The target is a Fis family transcriptional regulator from Gammaproteobacteria.

Target sequence: MKKTHKKIDNQLRQALTNACEEIKDNIEEFAWLTHQVNFEQFPQSLRVSCYFSNSSSLLDATNSGTCAAIGQIIKVHLSKIAITKFDDSKQITFNSED

Starting binder, a nanobody with residues numbered sequentially along its chain: EVQLVESGGGLVQPGGSLRLSCAASGRTFSISNMAWFRQAPGQEREFVAGILWKGGLTLYADSVRGRFTNSRDNSKNTLYLQMNSLRAEDTAVYYCAADVGGRGLFNTKPGEYDYWGQGTLVTVSS

Computed backbone of the complex, before any changes:
Amino acid sequence: MKKTHKKIDNQLRQALTNACEEIKDNIEEFAWLTHQVNFEQFPQSLRVSCYFSNSSSLLDATNSGTCAAIGQIIKVHLSKIAITKFDDSKQITFNSED
Amino acid sequence: EVQLVESGGGLVQPGGSLRLSCAASGRTFSISNMAWFRQAPGQEREFVAGILWKGGLTLYADSVRGRFTNSRDNSKNTLYLQMNSLRAEDTAVYYCAADVGGRGLFNTKPGEYDYWGQGTLVTVSS
Repeated sequence: MKKTHKKIDNQLRQALTNACEEIKDNIEEFAWLTHQVNFEQFPQSLRVSCYFSNSSSLLDATNSGTCAAIGQIIKVHLSKIAITKFDDSKQITFNSED
Repeated sequence: EVQLVESGGGLVQPGGSLRLSCAASGRTFSISNMAWFRQAPGQEREFVAGILWKGGLTLYADSVRGRFTNSRDNSKNTLYLQMNSLRAEDTAVYYCAADVGGRGLFNTKPGEYDYWGQGTLVTVSS
């Protein structure tokens, strides 16, 4: 991995950790998130996977508009590290652990 | 046991600004998820903005995001909606609503709120 890709990856990890902490402070049953990226096609290749503890909480969050709020949090944190071309409607998936 | 009173509505030109307030009586404001809804004539109540009591996270309807700011002051038991860049389609009666002790989830459906104010009219007209 090139030094510039390592720097961007470190920034991504920290921004998404900060986003995860904000989400967990507010959102019932949110468990964790992770990301995948191919730096040769960045930022369009960035995928964020969000997890709720169970499928009923995921359904509630989807139907209530809570997943949309999570997407906005993630987008704001990514913008702080100059990632402004992140499409939260296409680059985030919401899942359950069960 | 919670009474909500909206204020700050009025007539304003397109592009103008208004600030709505929702004053709450009672001790449960600080543990209430709060929301603003609006209702234009002949329409159902439409979600505008929500704020969770735990952590203060906000959600906006797409039609108002970037123009409206929802905030709360627990020391004054008051919810605020700052409305900027107003458009004719923002004309409606605006209601605040409370879900006392609500889960850490937003609710965009009016039937999920226990308490409602009587509303304040906002008219955006040239």

Nothing here is measured at the bench; structures and outcomes alike are computed predictions.

Introducing K54T into the binder decreases its predicted affinity for the target. Lys54, in CDR2, only grazes the target's Asp25 and Asn26, and the threonine mutant has no reliable bound model. Losing a positive charge near an aspartate may contribute, though such faint contacts explain little. The starting design remains the template, the best design so far and the basis for each new mutant.

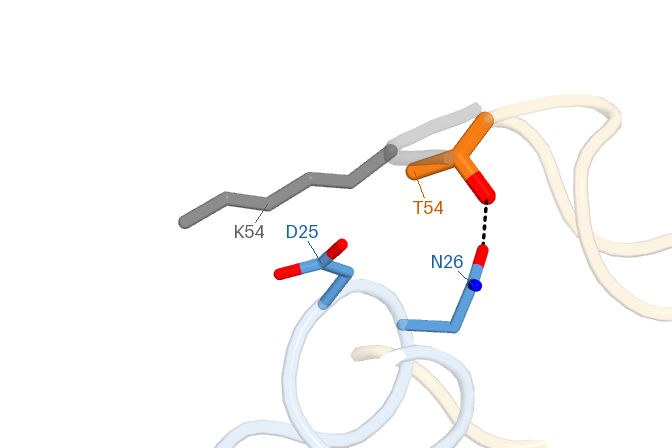
K54T beside target Asp25 and Asn26, with the old side chain in gray, the new one in orange and target residues in blue. Only one of the repeated predictions is pictured each time, with dashes for its possible hydrogen bonds; the description keeps to bonds found in a majority of the models.

The R103Y/G104S/F106G mutant is predicted to be a weaker binder than the template. In the template's CDR3, Arg103 forms salt bridges with target Glu28 and Asp60, while Gly104 shares a main-chain hydrogen bond with Glu28. Binder Phe106 rests against target Thr66 and Ala69. The mutant, which cannot be placed with confidence, gives up a charge, a flexible glycine and an aromatic ring together, so their costs cannot be separated.

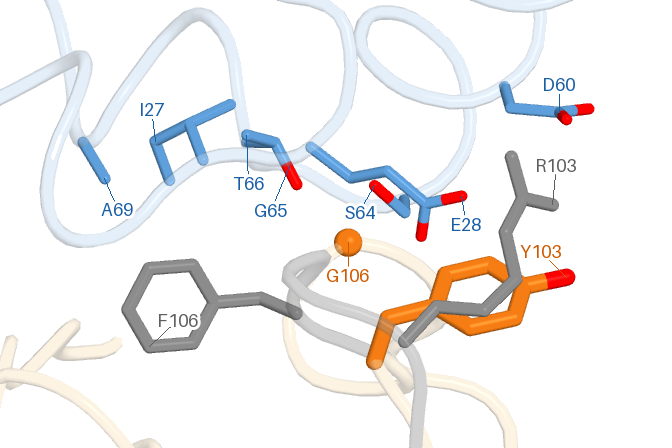
R103Y and F106G overlaid on the template's pose, near target Glu28, Asp60, Thr66 and Ala69.

The S32D/L57I/G104L combination is expected to leave the binder less able to bind the target. Ser32, in CDR1, has no persistent partner, whereas Leu57, in CDR2, lies against target Asn26, Ile27 and Ile73. Isoleucine moves the side-chain branch next to the backbone, and leucine at 104 could disturb the hydrogen bond to target Glu28. Either might matter, but no dependable complex emerges to distinguish them.

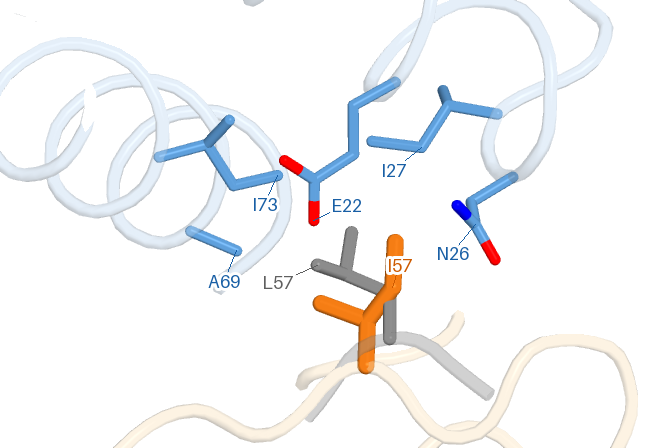
L57I among target Glu22, Asn26, Ile27, Ala69 and Ile73.

For G56I/R103Q/F106L, the bottom line is poorer predicted binding. Binder Gly56 hydrogen-bonds through its backbone to target Asn26, in a geometry that isoleucine may not adopt readily. Glutamine cannot reproduce the salt bridges of binder Arg103, and leucine offers target Thr66 and Ala69 less surface than phenylalanine. The binding mode becomes uncertain, and no single mutation can be blamed.

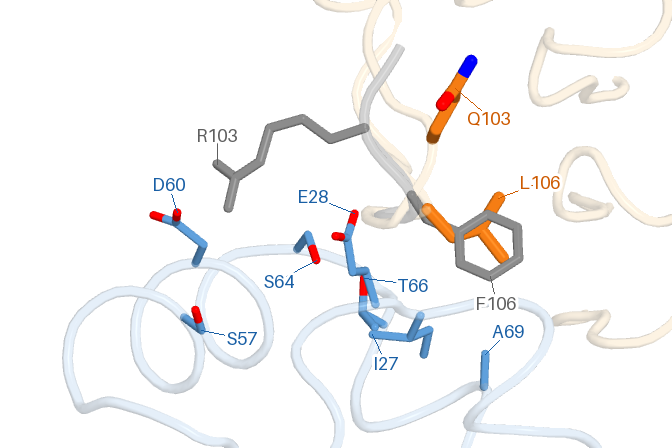
F106L and R103Q with target Glu28, Asp60, Ser64, Thr66 and Ala69.

Introducing G55A lowers the binder's computed affinity. Gly55 in CDR2 merely brushes target Asp25 and Asn26, yet one added methyl group leaves the complex poorly defined. Glycine can adopt backbone angles that are costly for other residues, so its value may lie in shaping the loop or letting it approach the target helix closely.

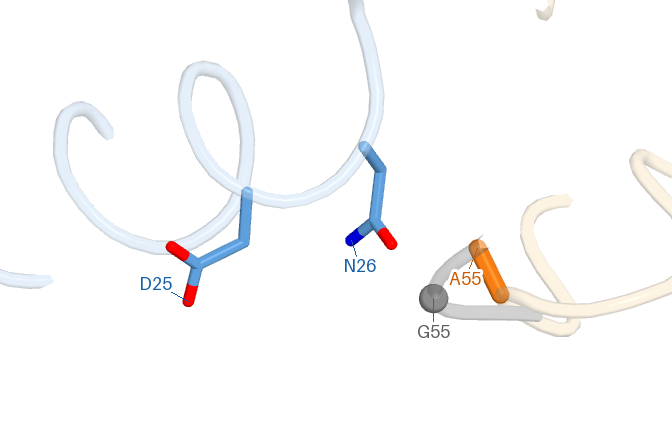
G55A next to target Asp25 and Asn26.

The L57M mutant is modelled as a stronger binder than the template. Methionine keeps leucine's backbone hydrogen bond to target Asn26 and its packing against Asn26, Ile27 and Ile73, and also reaches target Ala69 and Ile70. Its longer, unbranched chain appears to fit further into the hydrophobic surface between the helices.

The binder's framework gains contacts too: Tyr60 makes a backbone hydrogen bond to target Gln72, and Arg65 forms a salt bridge with target Asp88, although it also nears the like charge of target Lys75. This mutant becomes the template.

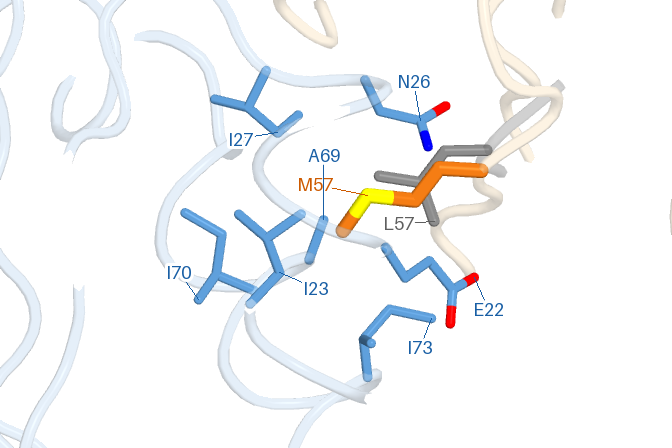
L57M amid target Ile23, Asn26, Ile27, Ala69, Ile70 and Ile73.

The L52F mutation is predicted to leave the binder less able to engage the target. Leu52 in CDR2 touches target Asn26, and phenylalanine extends that contact to Ile27. In CDR3, however, Arg103 loses its packing and salt bridge with target Glu28, and Gly104 loses its main-chain bond to the same residue. The local gain seems not to repay the loss in the neighbouring loop, and the template keeps Leu52.

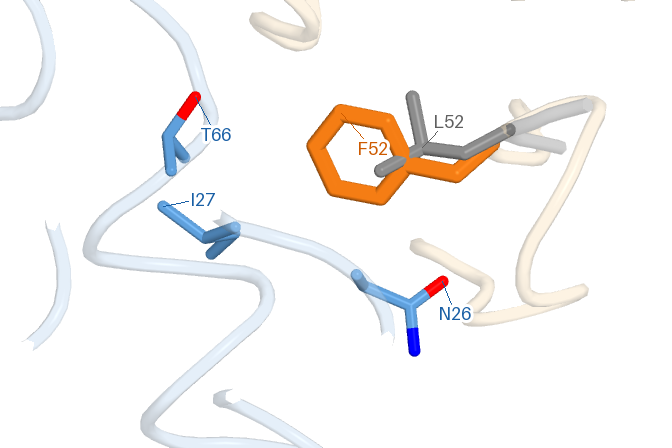
L52F with target Asn26, Ile27 and Thr66.

The verdict on M57T/G104Y is much poorer predicted binding. Threonine is short and polar, ill suited to the target isoleucines that binder Met57 reaches. Tyrosine adds a large ring where binder Gly104 lies close enough to target Glu28 for their backbones to bond. Both are plausible liabilities, and the mutant finds no well-defined position on the target.

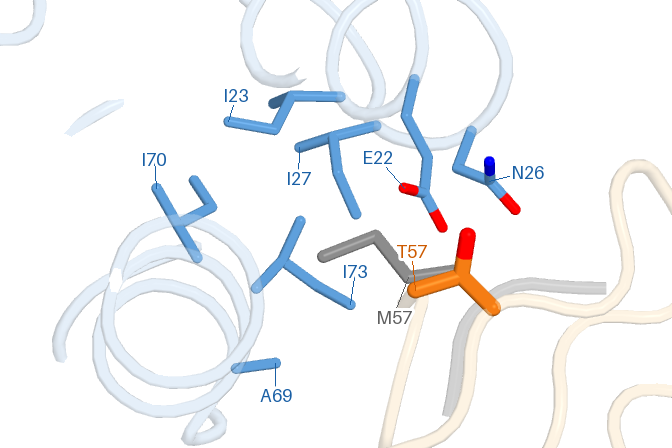
M57T superimposed on the template's pose, with target Ile23, Asn26, Ile27, Ile70 and Ile73.

Introducing M57V sharply decreases predicted affinity. The contacts of binder Met57 stretch from target Asn26 and Ile27 to Ala69, Ile70 and Ile73, and with valine no trustworthy complex is obtained. Valine is nonpolar but short and branched, which suggests that this site needs reach as well as hydrophobicity.

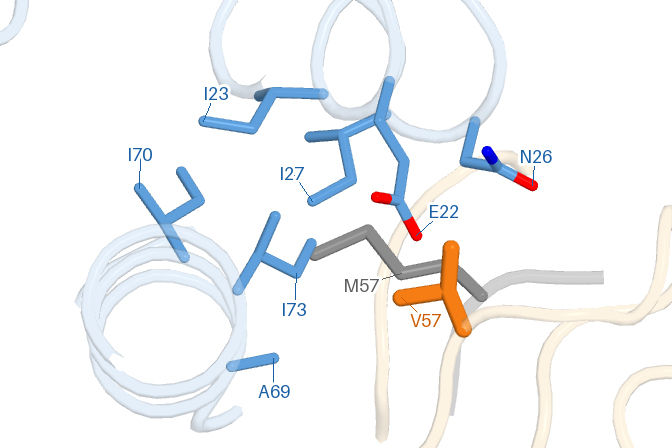
M57V facing target Asn26, Ile27, Ala69, Ile70 and Ile73.

The M57Y mutant is computed to be a far weaker binder than the template. Tyrosine has ample length, but its rigid ring and hydroxyl probably cannot settle among target Ile27, Ile70 and Ile73 as methionine does, and its placement is unresolved. Taken with leucine and valine, it points to a preference for a slender, flexible, nonpolar chain. Met57 stays.

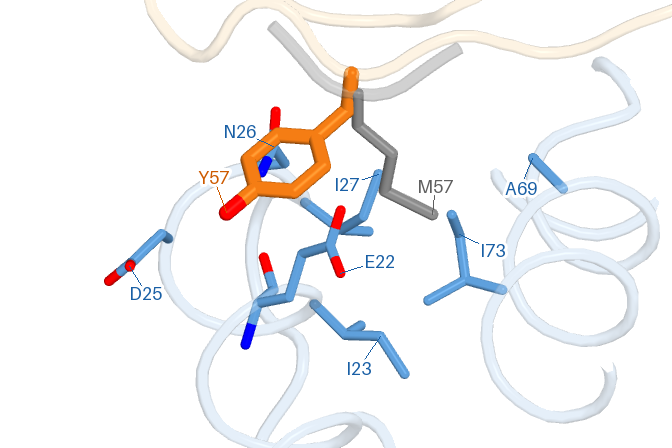
M57Y laid onto the template's pose, near target Ile23, Asn26, Ile27, Ala69 and Ile73.

The L59T/L105H pair is expected to leave the binder much less able to bind. Leu59 in CDR2 covers target Ala68 and Ala69, while Leu105 in CDR3 meets target Ala61 and Thr66. Alanine side chains offer no hydrogen-bonding partners, so more polar replacements may shed water without compensation. No convincing bound arrangement remains, and the share of each mutation is unknown.

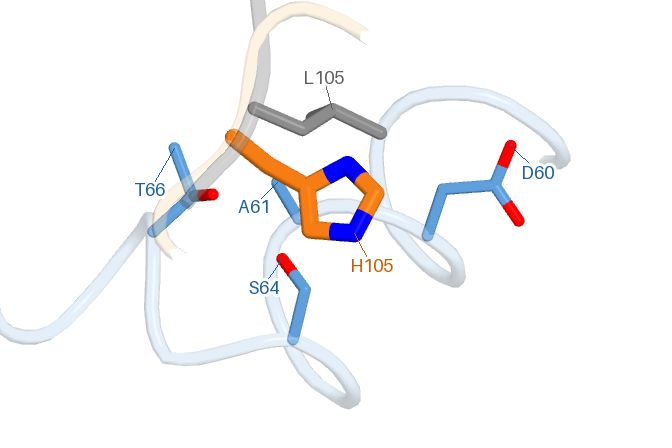
L105H overlaid on the template's pose, beside target Asp60, Ala61, Ser64 and Thr66.

For L52F/F106I, the bottom line is improved predicted binding. Binder Phe52 again contacts target Asn26 and Ile27, and the links from Arg103 and Gly104 to target Glu28 are again lost. At binder position 106, phenylalanine lies against target Ile27, Thr66 and Ala69, with backbone hydrogen bonds to Ser64 and Thr66. Isoleucine gives up that packing, keeps the Thr66 bond and trades the Ser64 bond for a main-chain bond with target Gly65. Binder Leu59 also gains contact with target Gln72.

Since L52F alone is unfavourable in the same template, F106I accounts for the reversal, though its effect without Phe52 is untested. Perhaps two phenylalanines crowd each other near target Ile27 and the smaller isoleucine makes room. Both mutations enter the template.

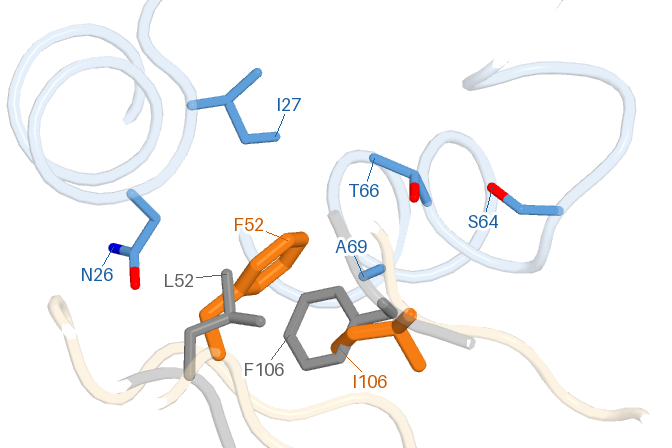
F106I and L52F with target Asn26, Ile27, Ser64, Thr66 and Ala69.

Introducing L59N greatly reduces the binder's modelled affinity. Its Leu59 now lies along target Gly65, Ala68, Ala69 and Gln72, a helix face whose small residues leave room for a nonpolar partner. Asparagine is similar in size but carries an amide, and the mutant cannot be positioned reliably. Polarity is therefore the likelier problem.

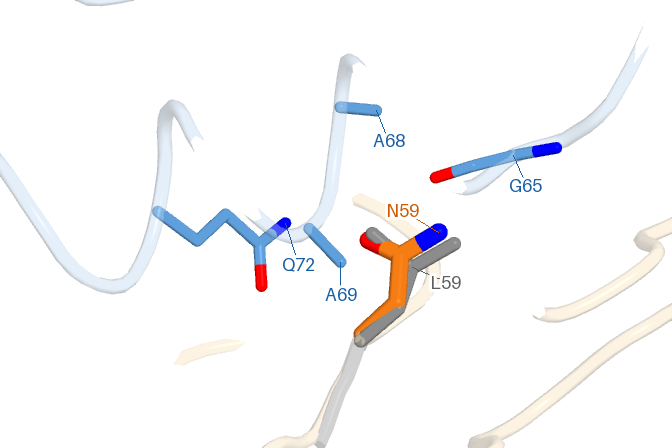
L59N superimposed on the template's pose, against target Gly65, Ala68, Ala69 and Gln72.

The T58S mutant is predicted to be a stronger binder than the template. Threonine and serine alike only skim target Ala69 and Gln72, so the contacts do not explain the gain. Removing a methyl group between Met57 and Leu59 in CDR2 might let that strand settle more easily, but this is conjecture. Ser58 is carried forward.

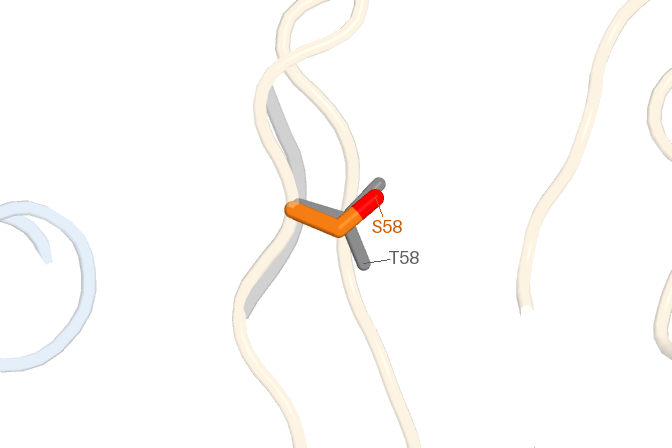
T58S in the binder, with no target residue near enough to be drawn.

The I106E mutation is expected to leave the binder far less able to bind the target. Binder Ile106 hydrogen-bonds through its backbone to target Gly65 and Thr66. Glutamate could in principle keep those bonds, yet the mutant has no credible placement. A charged group held so near this uncharged patch may lose water without finding a partner. The template keeps Ile106.

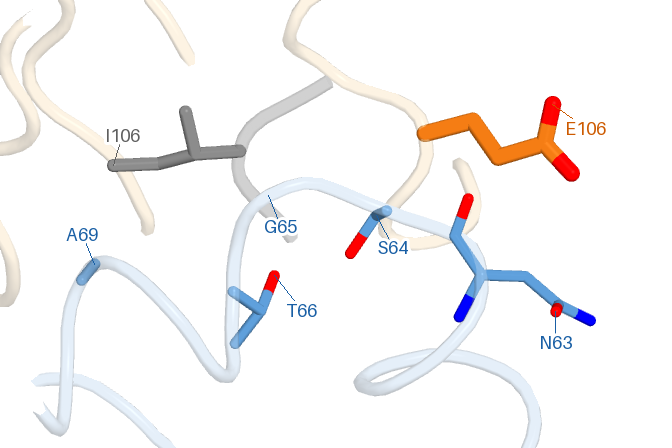
I106E laid onto the template's pose, near target Asn63, Ser64, Gly65, Thr66 and Ala69.

The verdict on L105M/N107G/G111E, all in CDR3, is improved predicted binding. In this template Leu105 packs only against target Asp60, whereas methionine spans Ser57, Asp60, Ala61 and Thr66. Binder Ile106 also gains packing against target Gly65. The faint contact of binder Asn107 with target Ser64 disappears, and position 111 has no stable partner before or after. Methionine's wider reach is the most visible change, but altered loop flexibility or charge could also contribute. All three mutations join the template.

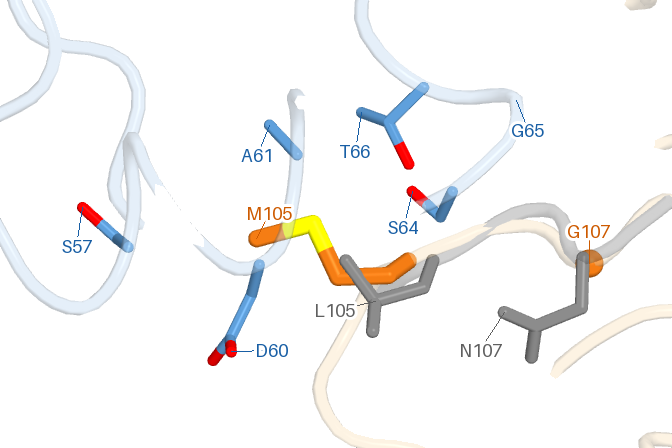
L105M and N107G with target Ser57, Asp60, Ala61, Ser64, Gly65 and Thr66.

Introducing L59N into this newer template again sharply decreases predicted affinity. Binder Leu59 still covers target Gly65, Ala68 and Ala69, and with asparagine the complex is once more ill defined. The changes in CDR3 apparently do not relieve the need for a nonpolar side chain here.

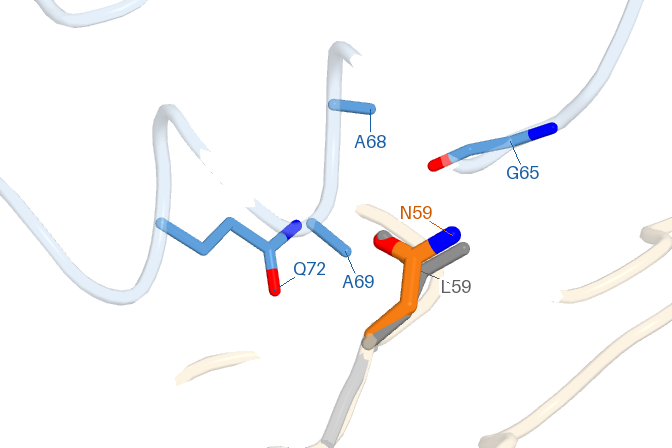
L59N overlaid on the template's pose, beside target Gly65, Ala68, Ala69 and Gln72.

The G55L mutant is modelled as a far weaker binder than the template. Binder Gly55 now makes a backbone hydrogen bond to target Asn26, and with leucine no reliable binding mode is found. Since even alanine is disfavoured in the starting design, the loop probably needs glycine's backbone freedom or its lack of a side chain.

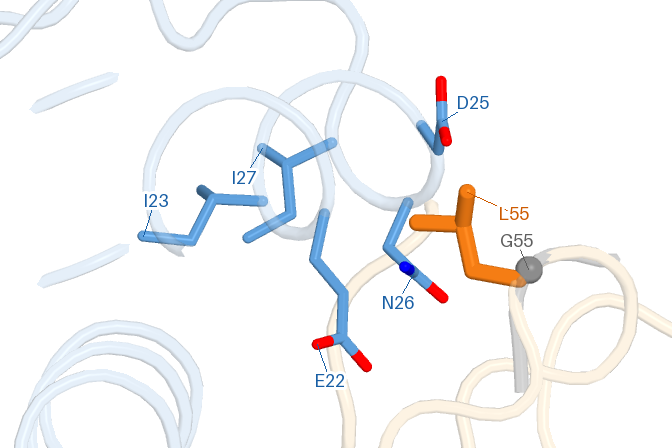
G55L superimposed on the template's pose, near target Glu22, Ile23, Asp25, Asn26 and Ile27.

The best design overall carries L52F, L57M, T58S, L105M, F106I, N107G and G111E. It is predicted to bind far better than the starting binder, and its interface is modelled with confidence.

Final sequence: EVQLVESGGGLVQPGGSLRLSCAASGRTFSISNMAWFRQAPGQEREFVAGIFWKGGMSLYADSVRGRFTNSRDNSKNTLYLQMNSLRAEDTAVYYCAADVGGRGMIGTKPEEYDYWGQGTLVTVSS

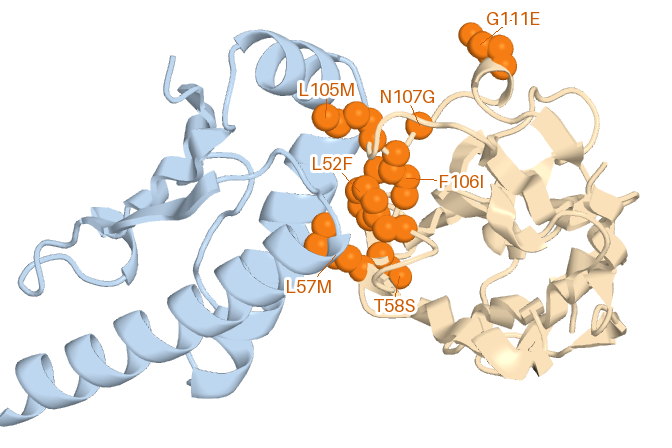
The whole final complex, with the target in pale blue, the binder in pale orange and the side chains that differ from the start as orange spheres.

The predictions favour a binder that lays nonpolar side chains on the target's helices and secures them with backbone hydrogen bonds. In CDR2, position 57 is best served by methionine, which reaches target Ile23, Asn26, Ile27, Ala69 and Ile73, and position 59 by leucine over target Gly65, Ala68 and Ala69. Binder Gly55 and Gly56 present their backbones to target Asn26. Binder Phe52 is favoured only in company with Ile106, whose backbone bonds to target Gly65 and Thr66, while the preference for serine at 58 is unexplained.

In CDR3, Arg103 pairs with target Asp60 and Met105 spreads over the surrounding surface, although neither is tested alone. The framework adds a hydrogen bond from Tyr60 to target Gln72 and a salt bridge from Arg65 to target Asp88. The predictions argue against short, branched or aromatic residues at binder position 57, polar residues at 59, a negative charge at 106 and replacing the glycine at 55.